# Designing a minibinder against an Emticicia helix-turn-helix regulator

The target is a helix-turn-helix transcriptional regulator from Emticicia, and the sequence used here may be just one domain of it. Its binding site is a mostly helical surface where hydrophobic side chains sit among glutamates and lysines.

Target sequence: MKLPDKKFIAMTIEIIEANYDNKDFGCPELCEALGMSRSHIHRKIKKAFNTSTSGFILQIRMEKAKEFLMQKNQKISSIAHKVGFSDANYFSRSFSTFYGISPIRYRQMLMKSRD

Starting 76-residue minibinder: MKTPEERFEEAFEEYLKRIARLYAAYRAGLESSGSEDEEGFPFTEQSFENEVRSELIEFLRKNAKLLIEIEEEEEQ

The binder initially makes most of its contacts through helix 2, with help from F41 in the preceding loop. Each design mutates the template, meaning the best binder so far, and is compared with it. Every structure and binding effect here is a computer prediction rather than a measurement.

Design 1. I57W/E58R/R61S/A64K changes the middle of helix 2. I57 rests against target F49, F56 and Q59, R61 pairs with target E17 and E63, A64 grazes target A10, and E58 has no lasting partner. The design is predicted to bind much more tightly and becomes the template. W57 spreads across target I13, F56, I60, E63 and K64 and hydrogen-bonds to target E17, as does S61. Binder R58 and K64 form salt bridges with target E63 and E17, respectively. Broader packing and complementary charge probably both help, though no single mutation can take the credit.

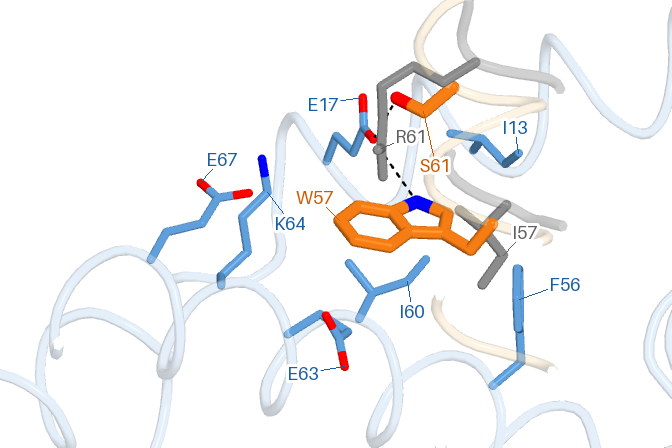
I57W/R61S near target I13, E17, F56 and I60, with old side chains gray, new ones orange and target residues blue. Only one of the repeated predictions is pictured each time, with dashes for its possible hydrogen bonds; a bond that most other predictions lack is treated as absent in the text.

Design 2. R58Y/S61A replaces the arginine paired with target E63 and the serine bonded to target E17. Binding is predicted to be much weaker. Y58 finds no stable partner, A61 only brushes the surface, and binder W57 loses its hydrogen bond to target E17. These glutamates appear to need their polar partners.

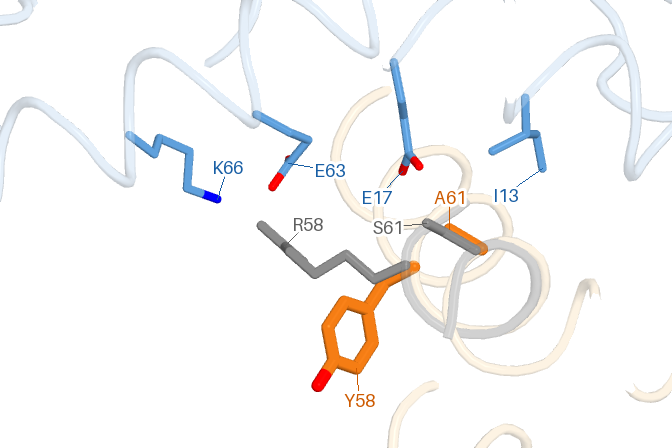
R58Y/S61A with target I13, E17, E63 and K66.

Design 3. F12Y adds a hydroxyl to a helix 1 ring that lies against target M1. The mutation is predicted to be beneficial and is carried forward. Y12 keeps the contact, while binder F8 and F59 now also touch target M1 and binder E9 hydrogen-bonds to its backbone. Tyrosine may help settle the target's N-terminus against the binder.

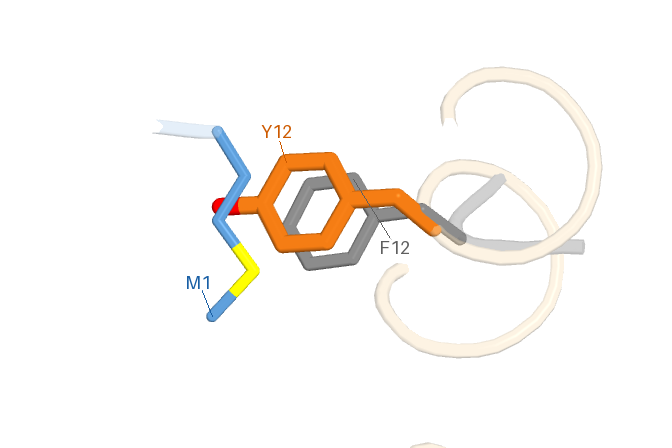
F12Y beside target M1.

Design 4. I70Y puts an aromatic ring late in helix 2, where isoleucine leans on target K6. By the model, this design is far less likely to bind. Y70 still touches that lysine, but binder E9, K64 and L67 lose interactions with target M1, E14 and A10, respectively. The larger ring may disturb how the helix sits.

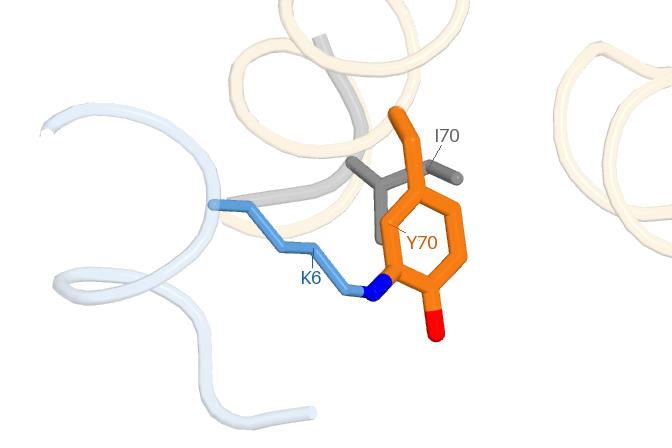
I70Y next to target K6.

Design 5. R53M/E74Y removes two charges from helix 2. R53 lies along target F49 and T51, hydrogen-bonding to target Q59 and the backbone of target F49 and N50, while E74 pairs with target K6. The change is predicted to weaken binding greatly. M53 retains only the contact with target F49, and Y74 has no steady partner. Methionine's side chain cannot donate hydrogen bonds, which is probably part of the cost.

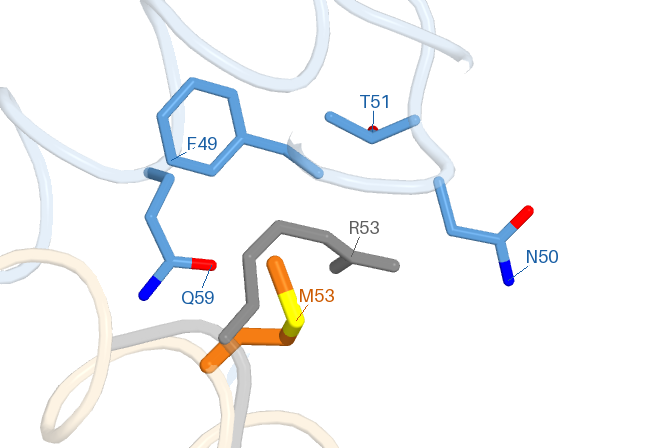
R53M among target F49, N50, T51 and Q59.

Design 6. W57K alone replaces the tryptophan covering target I13, F56 and I60. It is predicted to be strongly deleterious, and the model finds no reliable placement for the binder. Lysine might seem suited to the nearby glutamates, but it presumably cannot stand in for a broad ring on a hydrophobic patch.

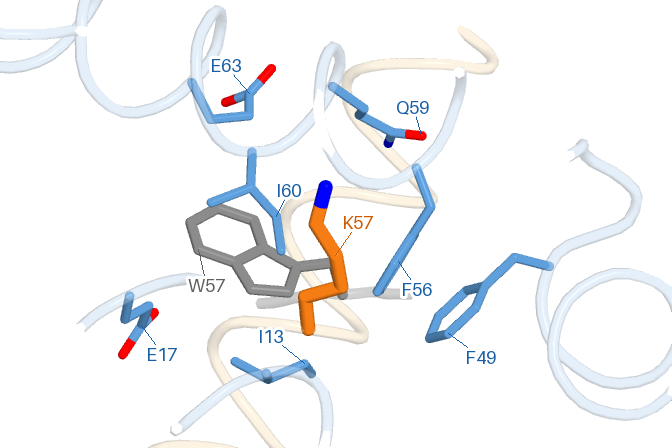
W57K with target I13, E17, F56, I60 and E63.

Design 7. F43N/L56K alters a loop phenylalanine with no regular target contact and a helix 2 leucine touching target F49. This is predicted to strengthen binding, and both mutations join the template. K56 still touches target F49 and adds a hydrogen bond to the backbone of target A48. Binder R58 gains a salt bridge to target E67, while binder E51 loses both a repulsion and a salt bridge. Lysine's ability to pack and bond at once is a plausible cause, although F43N may contribute.

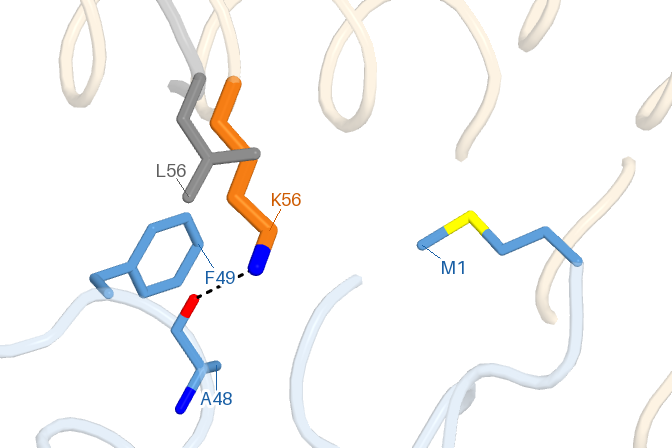
L56K near target M1, A48 and F49.

Design 8. F8A/E39W/G40W/K64G spans both helices and the loop. F8 touches target M1, E39 and G40 skim target M109, and binder K64 lies across target A10 and I13 while pairing with target E14 and E17. The design is predicted to bind far more weakly. Both tryptophans reach target M109, but A8 and G64 lose contact and the binder shifts. The added loop packing apparently cannot offset these losses, and glycine may also loosen the helix.

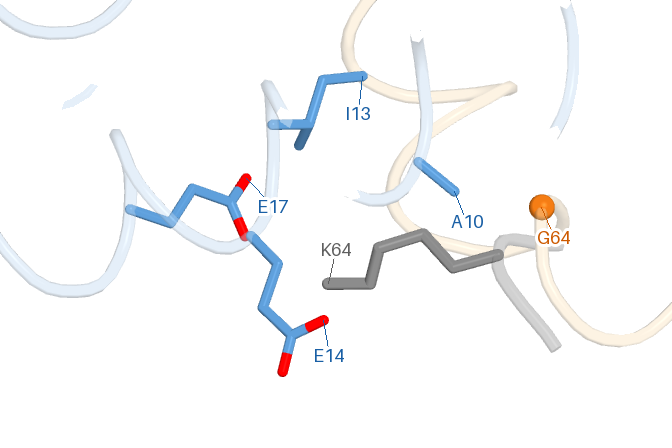
Binder K64G with target A10, I13, E14 and E17.

Design 9. F8R/L60N/E72D/E75D changes the ring on target M1, the helix 2 leucine on target I9 and F49, and two glutamates paired with target K7. Binding becomes much less likely, by the model, with no trustworthy arrangement to inspect. A polar residue on a hydrophobic patch and the shorter reach of aspartate are both possible causes.

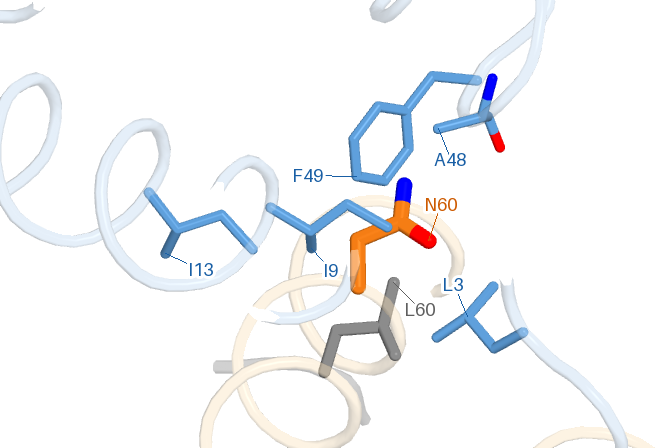
L60N, overlaid on the template's pose, near target L3, I9, I13 and F49.

Design 10. E9M replaces the helix 1 glutamate that touches target M1 and bonds to its backbone. The mutation is predicted to be neutral, so the template stays. M9 makes no persistent contact, suggesting that this hydrogen bond is worth little by itself.

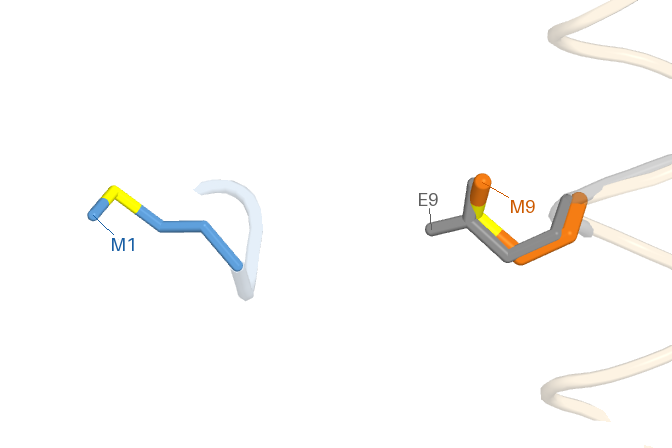
E9M beside target M1.

Design 11. E39R/F41L/R53K/I68F involves the loop and helix 2. E39 grazes target M109, F41 nestles against target I101, Y106 and M109, R53 bonds to target F49, N50 and Q59, and I68 touches target A10. Much weaker binding is predicted. F68 gains contacts, but L41 loses target I101, and K53 holds target Q59 only through its own backbone. Positive charge alone seems a poor substitute for arginine's branched hydrogen-bonding group, though the other mutations cloud the comparison.

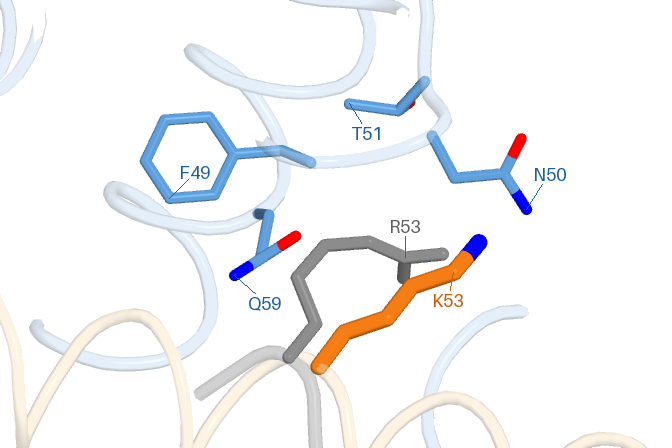
R53K with target F49, N50, T51 and Q59.

Design 12. R53L/S54N/E71Y/E74S replaces the same arginine and three other helix 2 residues. S54 bonds to target E63, E71 to the backbone of target K6 and K7, and E74 pairs with target K6. The set is predicted to be highly deleterious. The model cannot place this binder with confidence, perhaps because so many polar contacts are disturbed together.

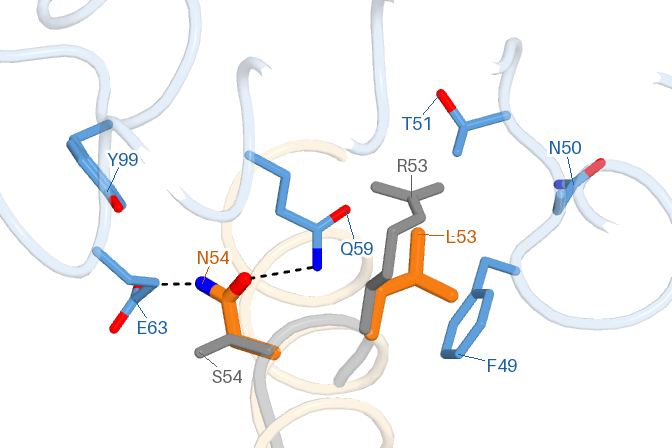
R53L/S54N near target F49, N50, Q59 and E63.

Design 13. E39H/F41H/N50I/E71R changes two loop residues near target M109, binder N50, which bonds to the backbone of target F98, and the glutamate holding target K6 and K7. Together they are predicted to weaken binding sharply. Neither histidine keeps a contact, I50 loses the bond to target F98, and R71 scarcely reaches target K6. Arginine probably suits this lysine-rich spot poorly.

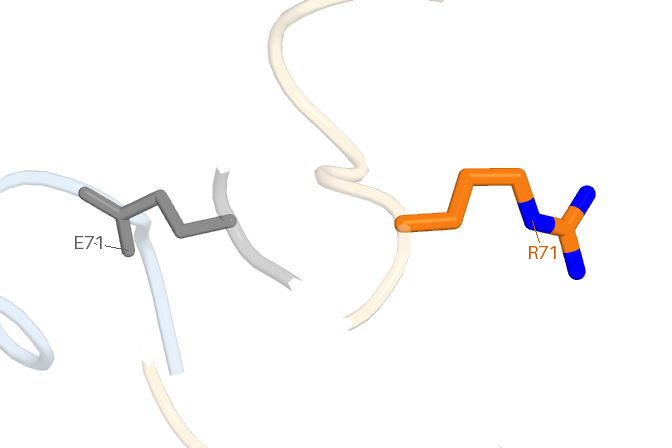
E71R, with the template laid onto the new pose and no target residue close enough to draw.

Design 14. L60H swaps out the leucine resting on target I9 and F49. The design is predicted to bind more weakly. H60 touches target K6 and I9 but leaves target F49, and helix 1 loses contacts with target M1. As with asparagine in design 9, a more polar side chain seems a poor match here.

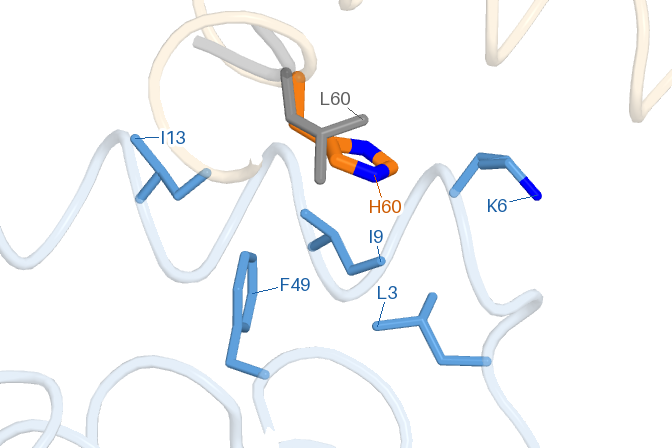
L60H among target L3, K6, I9, I13 and F49.

Design 15. F41L/Q46M/R58K/E71M replaces the loop ring on target I101, Y106 and M109, an unengaged glutamine, the arginine bridging target E63 and E67, and the glutamate bonded to target K6 and K7. The model makes binding far less likely. L41 keeps only target Y106, K58 keeps only target E63, and M71 packs without hydrogen bonds. Several modest losses may be adding up.

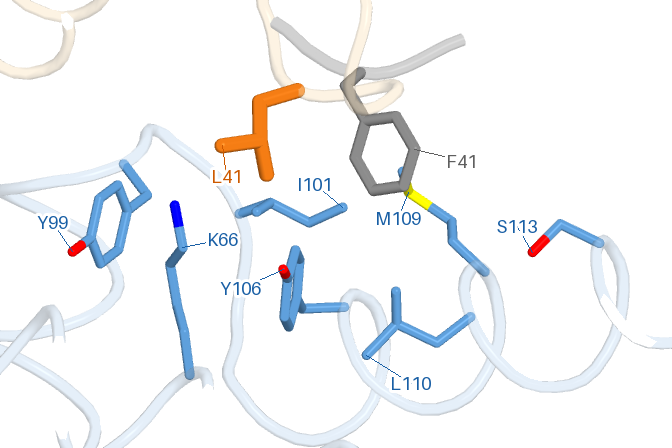
F41L with target I101, Y106, M109 and their neighbors.

Design 16. Y12W/E74L enlarges the ring on target M1 and replaces a glutamate paired with target K6. The pair is predicted to be deleterious. W12 only grazes target M1 and L74 has no stable contact, so either mutation could be responsible.

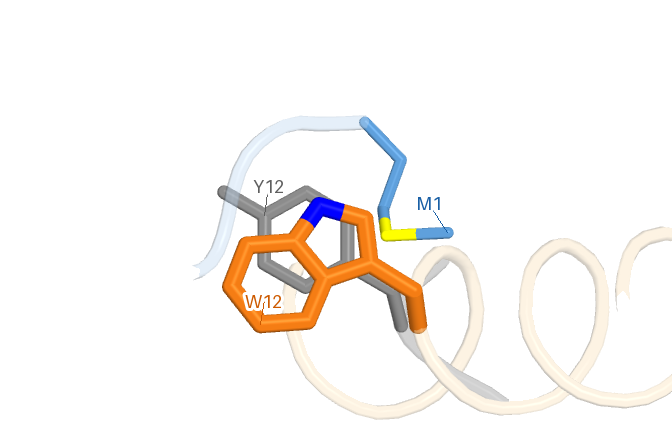
Y12W next to target M1.

Design 17. F8Y adds a hydroxyl to the other helix 1 ring touching target M1. Predicted binding is essentially unchanged, and the template keeps F8. Y8 lightly brushes target M1 and L3, which suggests that close packing here is not essential.

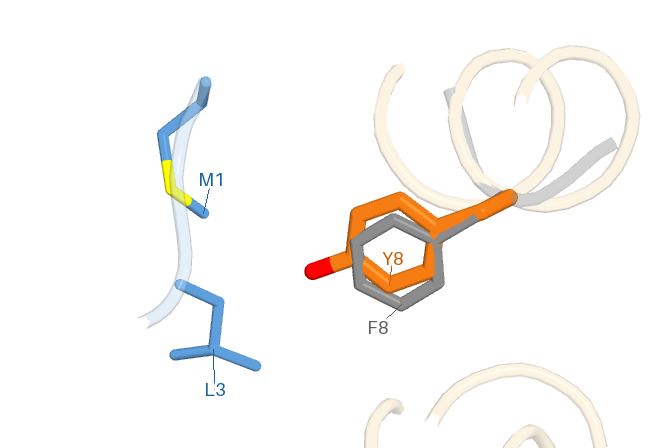
F8Y near target M1 and L3.

Design 18. S54F/K64R changes the serine bonded to target E63 and the lysine bridging target E14 and E17. This is predicted to weaken binding. F54 lies against target I60 and E63 without a hydrogen bond, R64 pairs only with target E14, and binder W57 rearranges its contacts. The extra packing apparently fails to repay the lost polar interactions.

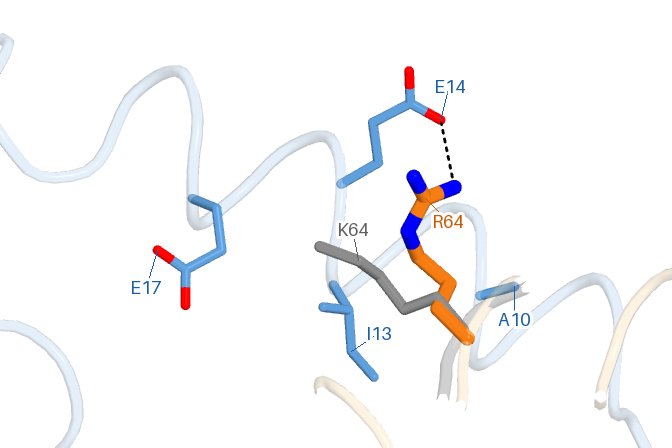
Binder K64R beside target A10, I13, E14 and E17.

Design 19. E39T/S61M alters the loop glutamate skimming target M109 and the serine bonded to target E17. The design is predicted to bind much more weakly. T39 remains marginal, while M61 presses on target I13 and E17, and binder W57 loses its hydrogen bond to the latter. Alanine in design 2 accompanies the same loss, so serine may suit position 61 by being both small and polar.

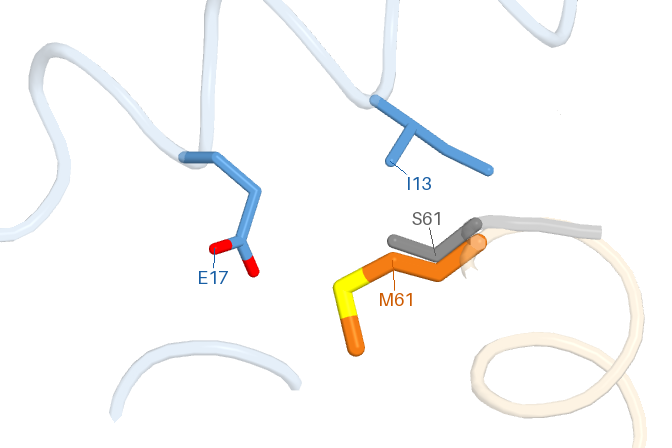
S61M with target I13 and E17.

The best overall is design 7, which carries F12Y/F43N/L56K/I57W/E58R/R61S/A64K. It is predicted to bind much more tightly than the starting binder, with a confidently modelled interface.

Final sequence: MKTPEERFEEAYEEYLKRIARLYAAYRAGLESSGSEDEEGFPNTEQSFENEVRSEKWRFLSKNKKLLIEIEEEEEQ

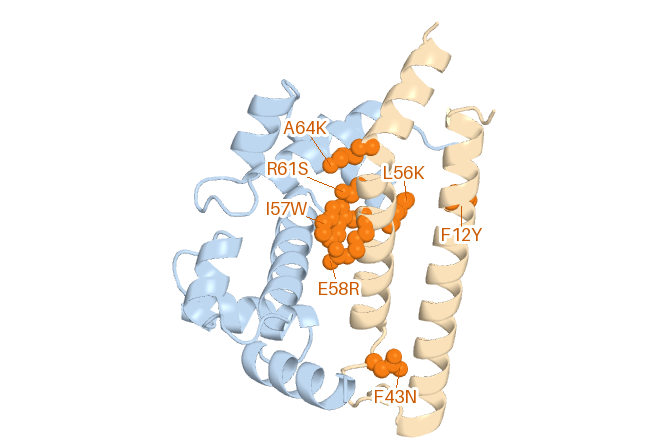
The whole final complex, with the target pale blue, the binder pale orange and side chains that differ from the start as orange spheres.

The predictions favor an interface carried by binder helix 2, with tryptophan at 57 covering target I13, F56 and I60, and leucine at 60 against target I9 and F49. Single mutations support both choices, along with isoleucine over tyrosine at 70 and, on helix 1, tyrosine over phenylalanine at 12. Binder positions 8 and 9 each tolerate the substitution tested alone.

The remaining preferences come from combined mutations and are less certain. The model favors arginine at 53 and lysine at 56 to hydrogen-bond to the backbone around target F49. It favors arginine at 58, lysine at 64 and small serines at 54 and 61 facing the target's glutamates, and glutamates at 71, 72, 74 and 75 facing target K6 and K7. In the loop, phenylalanine at 41 covers more of the target than leucine or histidine does.

The predictions argue against lysine at 57, polar residues at 60, bulk at 54, 61 or 70, glycine at 64, and stripping negative charge from the binder's C-terminal end. Even swaps between lysine and arginine deserve caution, since at 53, 58 and 64 they preserve the charge but lose modelled contacts.